Researcher: The target is an NmrA-like domain-containing protein from Actinomycetes.

Target sequence: MPGQLRSGDVVRGPYASAATSPIHPGDFAAAVIACLDAPSHAGQVYDVTGPVSLTHEEQIKLIGEALGRSLSYEELEPAVARKAISPYAPADVLFEDWGAHLDRPAHVTGTIERFIGRPLSTPAAWAADLASRI

Starting minibinder: MSEIKVTEAGEIIVKGVPLDKDGKKIPIPPDKNFKIFNYKNLRIEISDLYLRIYDGDKLLQEERRVNEIAYL

A model of the two together, with the target as the first chain:
């Protein structure tokens, strides 16, 4: 995706309506540190999510807003999109997961907020962080 | 979505890493765009694609993060 943004304002990819709940890397790091800092976490398994379910299309729009650009998401046929990303991504697994989660919200949990003792960074902050590295 | 599993020894394992049909971890691609977080003697590197934990120059753990949009 970063490579596409260097060459144009249309991001092409699969499943515009597939949703995930992206987490800011600072929040993820804080959760990891909290788990390392307390013995009570030993043996536990926690779901890690960001605070908001966002479709692929919504994520690209937020990244565009952070860049000061009007980005759009053009949905490709799954086979076309799979061929485009498979040289560097686990395409079969990603496409199976995305295809199974169309038109439904991604899982969101409060677990990480409890560990770090503060609200998670907003979707806008997540997008701004990602945009700063393009 | 990712999971954090903490082993009985206190080690961090990031679950949610895509696996192939045989249950093997799919390799993590290179990524030069990462942030660094420090905790005691540990250096935690986080990119869109991975978590790495170092002690000095020694890589102690490496796990895939699932930030699916980064693969587009």
């Amino acid at each position: 995706m970063p490579g596409q943004l260097r060459s144009g304002d249309v991001v092409r990819g699969p499943y515009a309506s597939a949703a995930t709940s992206p987490i800011h890397p600072g929040d993820f790091a804080a959760a990891v540190i909290a788990c390392l800092d307390a013995p009570s976490h030993a043996g536990q398994v926690y779901d890690v999510t960001g605070p908001v379910s966002l479709t692929h299309e919504e994520q690209i729009k937020l990244i565009g807003e952070a860049l000061g650009r009007s980005l759009s998401y053009e949905e490709l046929e799954p086979a076309v999109a799979r061929k485009a990303i498979s040289p560097y991504a686990p395409a079969d697994v990603l496409f199976e997961d995305w295809g199974a989660h169309l038109d439904r919200p991604a899982h969101v949990t409060g677990t990480i907020e409890r560990f770090i003792g503060r609200p998670l960074s907003t979707p806008a902050a997540w997008a701004a962080d990602l945009a700063s590295r393009i | 979505m990712s999971e954090i599993k903490v082993t009985e020894a206190g080690e961090i394992i990031v679950k949610g890493v895509p696996l192939d049909k045989d249950g093997k971890k799919i390799p993590i691609p290179p990524d030069k765009n990462f942030k660094i977080f420090n905790y005691k003697n540990l250096r935690i590197e986080i990119s869109d694609l991975y978590l790495r934990i170092y002690d000095g120059d020694k890589l102690l753990q490496e796990e895939r993060r699932v930030n699916e949009i980064a693969y587009l």

Structures and binding outcomes here are all computed, not measured.

In the binder, I12 rests against the target's helical V32, C35 and L36, while loop residue V17 has no steady contact. Is I12→V with V17→I predicted to bind better, worse or the same?

Modeller: Better, and this becomes the parent sequence. V12 keeps target C35 and L36, while I17 reaches target V93 and L94. The added hydrophobic contact may help, though neither replacement is isolated.

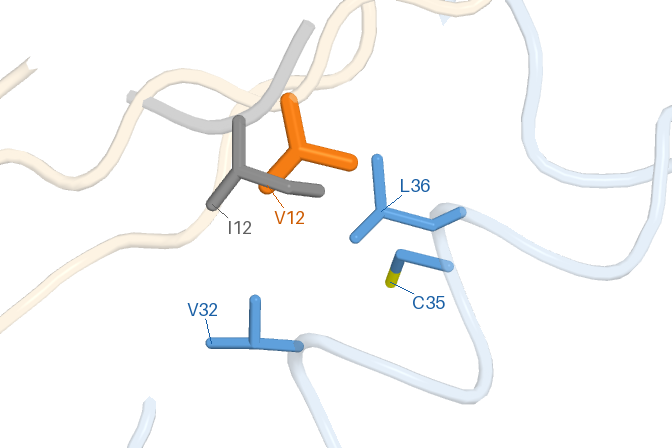
I12→V near target V32, C35 and L36, with old side chains gray, new ones orange and target residues blue. Dashes in these pictures mark polar contacts in a single prediction; the text follows the consensus of the predictions, so the two can differ.

Researcher: Our first-strand I4 nestles among target F28, A31, V32, C35 and V48, and our P18 touches target V93. Would I4→G with P18→V improve the binder?

Modeller: Probably not; it looks far worse, and the pose shifts. V18 adds target P90, but G4 loses the packing and the backbone hydrogen bond to target Y46. Glycine probably leaves a hydrophobic hollow empty.

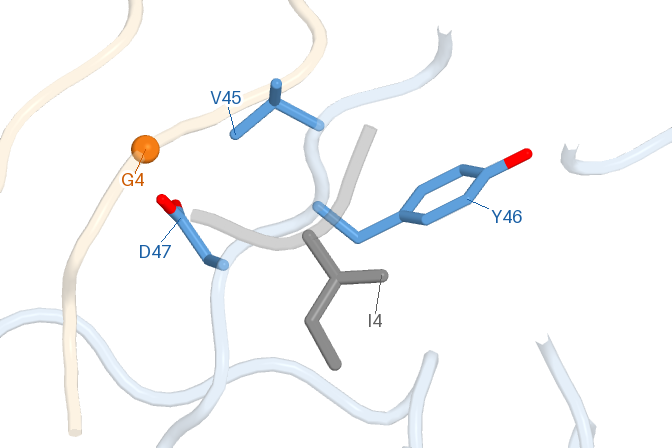
I4→G near target V45, Y46 and D47, with the old binder overlaid on the new pose.

Researcher: Besides that I4, our S2 touches target F28 and bonds to V48's backbone, and our N33 contacts target R133. Are S2→N, I4→H and N33→L together neutral?

Modeller: No, they are predicted to be very detrimental. No reliable pose emerges, so the cause is uncertain, but polar histidine may suit I4's greasy site poorly.

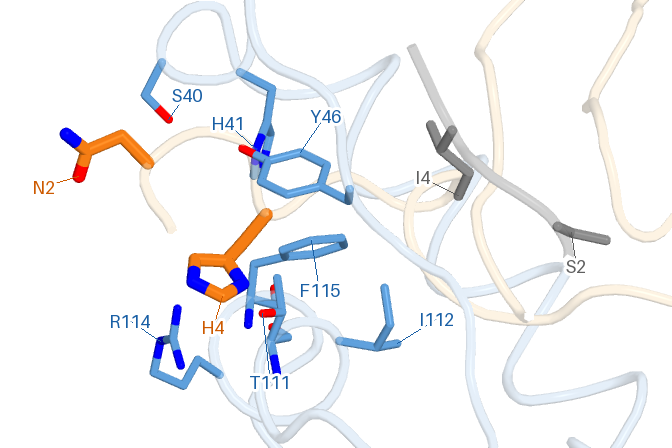
I4→H and S2→N overlaid on the earlier pose, near target H41, Y46 and F115.

Researcher: Our E3 lies on target V45, near D47. Our V6 touches target C35, H41 and A42, with backbone bonds to G43 and Q44, and our D48 salt-bridges target R133. Can E3→L, V6→N and D48→Q out-bind the parent sequence?

Modeller: No, the prediction falls short. L3 packs more widely and N6 hydrogen-bonds to the target's C35 and A38 backbone, but the Q44 bond and salt bridge disappear. Weaker strand pairing and lost charge pairing could both matter.

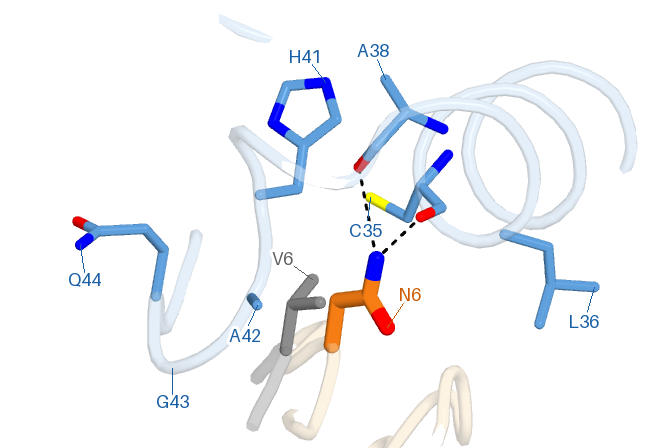
V6→N near target C35, A38, G43 and Q44.

Researcher: Our strand residue Y39 covers target I33 and L36 and hydrogen-bonds to D37, while our R65 bonds to target I23's backbone. Do Y39→K and R65→L reduce affinity?

Modeller: Yes, predicted affinity drops sharply. K39 only grazes target L36, and L65 meets target P25 without the hydrogen bond. Lysine probably cannot stand in for tyrosine's broad ring and hydroxyl.

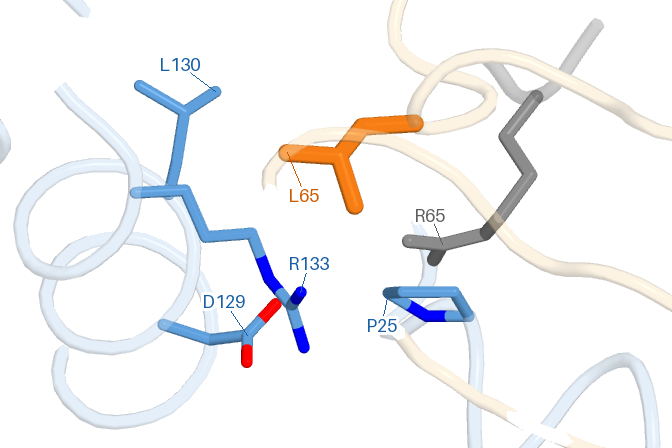
R65→L near target P25, D129, L130 and R133, with the old binder overlaid on the new pose.

Researcher: Our N33 meets target R133, our R65 bonds to target I23, and our tail residue I69 touches target H56, I60 and W126. Do N33→D, R65→K and I69→M sacrifice binding strength?

Modeller: No, predicted strength is about level, so the parent sequence stays. D33 still touches target R133, K65 has no steady contact, and M69 trades target W126 for Q59 and Y73. The bond from R65 therefore seems dispensable.

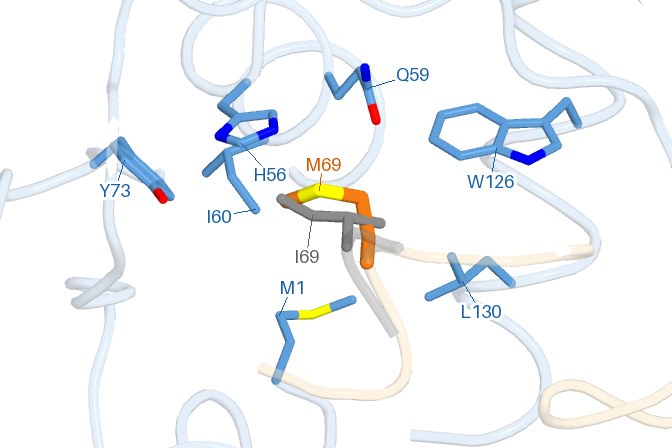
I69→M near target H56, Q59, I60, Y73 and W126.

Researcher: Our V6 sits against target C35, H41 and A42, our N38 skims target I33, and our I69 reaches target W126. How do V6→I, N38→L and I69→F compare with the parent sequence?

Modeller: Far worse in the prediction. I6 and L38 keep the same contacts, while F69 exchanges target W126 for Q59. Methionine lost W126 without apparent harm, so the contacts don't explain this.

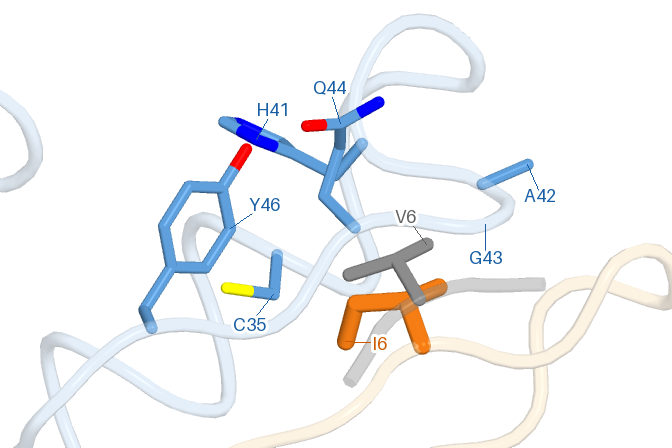
V6→I near target C35, H41 and A42.

Researcher: Our strand residue F37 lies over target P25, G26 and A29, and our A70 brushes target M1 and P2. Would F37→H with A70→F help?

Modeller: Probably not; it looks much worse. F70 gains a backbone bond to target M1, but H37 retains only target A29. That helix surface of small residues likely prefers a nonpolar ring.

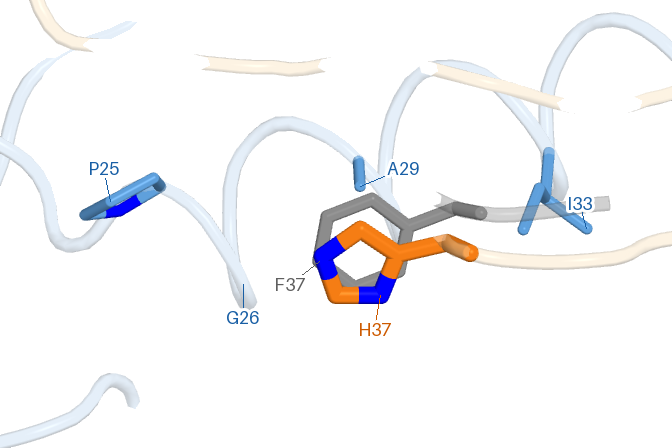
F37→H near target P25, G26, A29 and I33.

Researcher: Our S2 touches target F28 and bonds to V48's backbone; our R64 touches target P90 and bonds to Y88's backbone. Is S2→N with R64→W a neutral change?

Modeller: No, it's predicted to be beneficial, and both are carried forward. N2 adds packing on target V48, and W64 gives up the hydrogen bond to lie on target A89 and P90. Either may help, with the indole plausibly suiting that nonpolar loop.

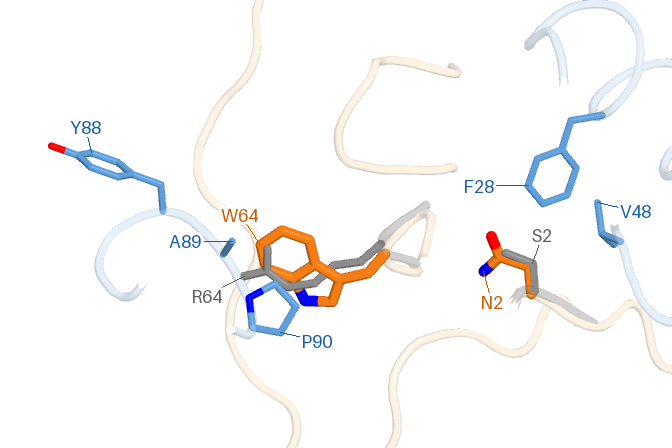
S2→N and R64→W near target F28, V48, Y88, A89 and P90.

Researcher: Our F37 and Y39 cover the target helix from P25 to D37. Can F37→Y with Y39→M out-bind the parent sequence?

Modeller: No, it falls far short, with no trustworthy predicted pose. Perhaps the added hydroxyl crowds position 37, or methionine lacks what tyrosine supplies at 39.

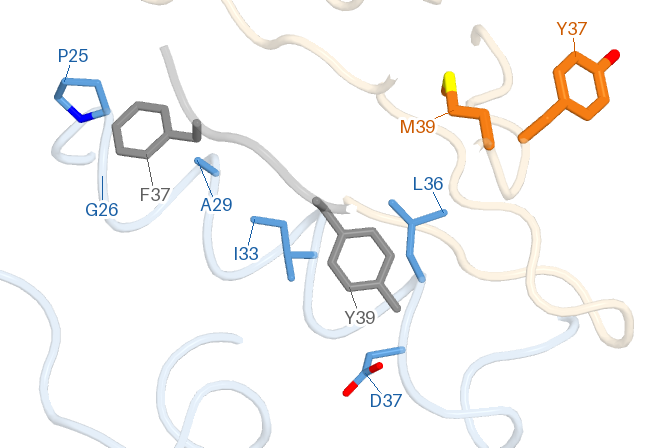
F37→Y and Y39→M overlaid on the earlier pose, near target P25, A29, I33 and D37.

Researcher: Our loop residue K32 has no steady contact. On neighbouring strands, our I46 touches target P25, F28 and A29, and our L51 touches F28. Do K32→P, I46→V and L51→I reduce affinity?

Modeller: No, predicted affinity rises, giving a new parent sequence. P32 stays clear of the target, V46 keeps only P25, and I51 keeps F28. Those contacts don't explain the gain; a stiffer loop or strand-favoring branched residues might.

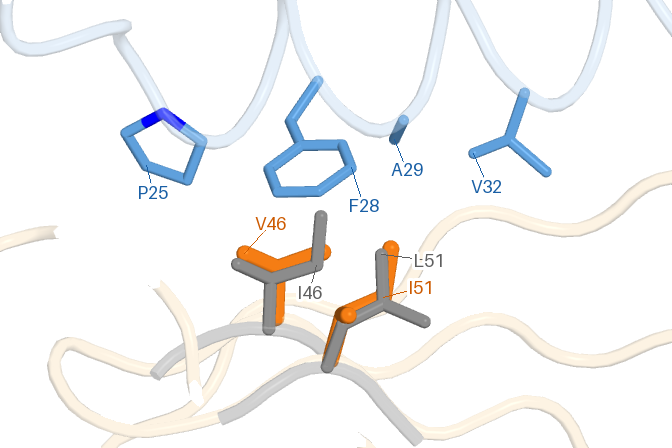
I46→V and L51→I near target P25, F28, A29 and V32.

Researcher: Our D48 salt-bridges target R133 near D129, and our R65 now touches target P25 and F28 besides bonding to I23. Do D48→V and R65→F sacrifice strength?

Modeller: Yes, a great deal of predicted strength. V48 packs on target L130 and R133, and F65 on target I23, P25 and F28, but both polar links vanish. Since lysine was tolerated at 65, the lost salt bridge or lost positive charge may be responsible.

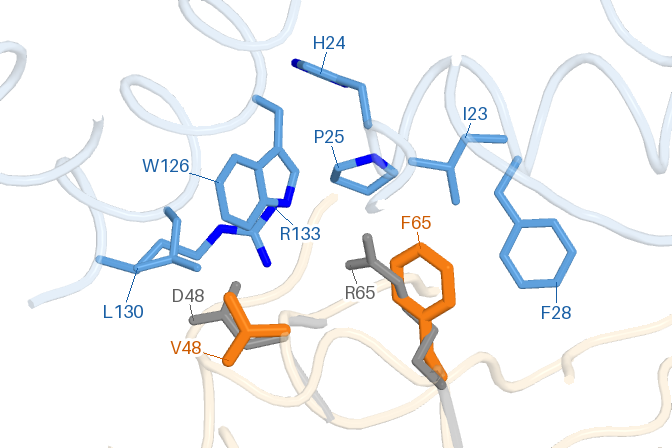
D48→V and R65→F near target I23, P25, F28, L130 and R133.

Researcher: Our E8 skims target A42 and G43, and our I44 presses on target V32 and I33. Our terminal L72 touches target M1, P14 and Y73, with backbone bonds to M1 and Q4. Are E8→R, I44→A and L72→P better, worse or the same?

Modeller: Predicted to be far worse, with a shifted pose. R8 remains peripheral, A44 hardly reaches the helix, and P72 moves to target Y88. Alanine is probably too short, and proline has no backbone NH to donate.

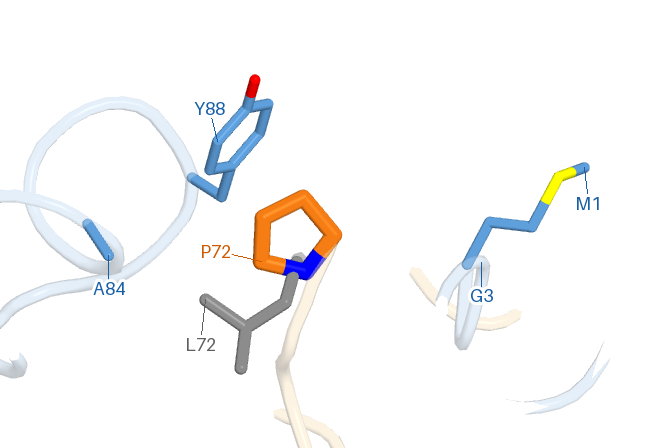
L72→P near target M1, G3, A84 and Y88, with the old binder overlaid on the new pose.

Researcher: Our N2 touches target F28 and V48, and our V6 sits by target C35, H41 and A42. Would N2→S with V6→L be an improvement?

Modeller: Probably not; it looks far worse. S2 loses its packing on target V48, L6 loses the backbone bond to target Q44, and our T7 loses its bond to target G43. Leucine may pry apart the paired strands.

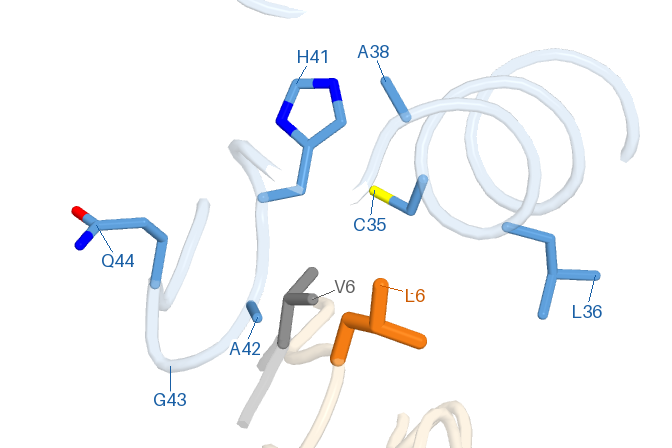
V6→L near target C35, H41, G43 and Q44.

Researcher: Our I44 contacts target V32 and I33, and our L72 contacts target M1, P14 and Y73. Is I44→S with L72→Q neutral?

Modeller: No, it's strongly detrimental in the prediction, and the pose moves. Both new side chains make only glancing contact, suggesting that at least one site needs hydrophobic bulk.

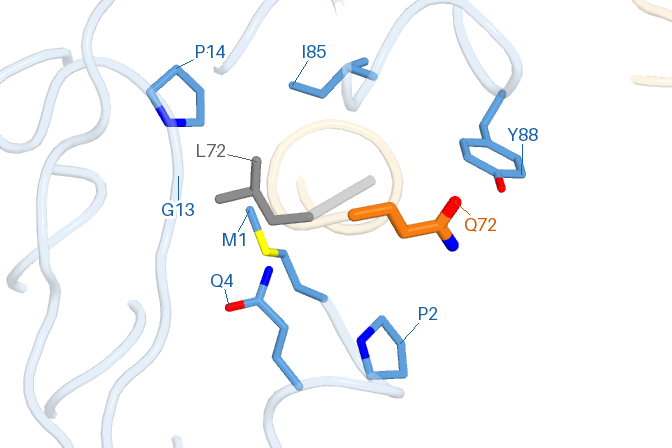
L72→Q near target M1, P2, Q4 and I85, with the old binder overlaid on the new pose.

Researcher: Our N2 rests on target F28 and V48, our V6 on target C35, H41 and A42, and our E8 skims target A42 and G43. Can N2→R, V6→I and E8→Q out-bind the parent sequence?

Modeller: No, the prediction falls well short. R2 keeps only its backbone bond to target V48, while I6 and Q8 retain their contacts. Lost packing may contribute, but every variant replacing V6 fares worse, hinting at a tight site.

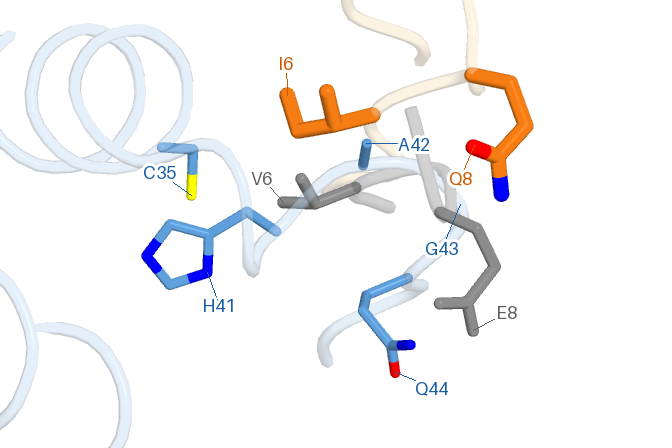
V6→I and E8→Q near target C35, H41, A42, G43 and Q44.

Researcher: Which design is best overall?

Modeller: The one carrying S2→N, I12→V, V17→I, K32→P, I46→V, L51→I and R64→W. It is predicted to bind far better than the start, with a confidently modelled interface.

Final sequence: MNEIKVTEAGEVIVKGIPLDKDGKKIPIPPDPNFKIFNYKNLRIEVSDLYIRIYDGDKLLQEEWRVNEIAYL

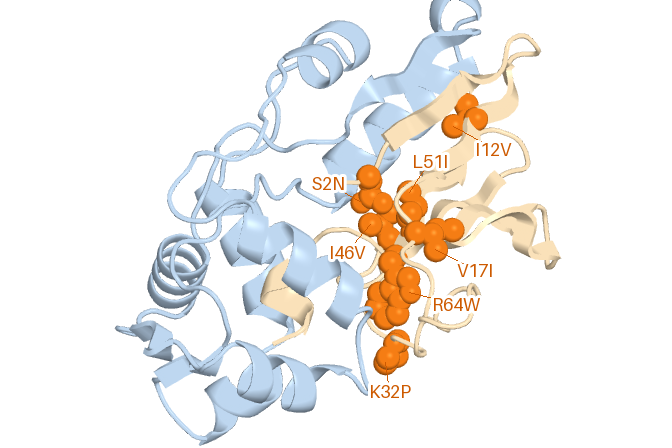
The final complex, target pale blue and binder pale orange, with changed side chains as orange spheres.

Researcher: What does this target want from a binder?

Modeller: The predictions favor backbone pairing along target G43 to V48, with binder N2 at one end, hydrophobic I4 in the middle and compact V6 at the other. The target helix from P25 to D37 favors the binder's aromatic F37 and Y39, aliphatic I44, and branched V12, V46 and I51. Around these, the preferred arrangement puts binder W64 on target A89 and P90, acidic D48 by target R133, a basic residue at 65 and leucine at 72.

Because replacements came in groups, these preferences are inferences. The predictions disfavor enlarging position 6, putting tiny or polar side chains at 4, 44 or 72, swapping the rings at 37 and 39, and removing the charges at 48 and 65.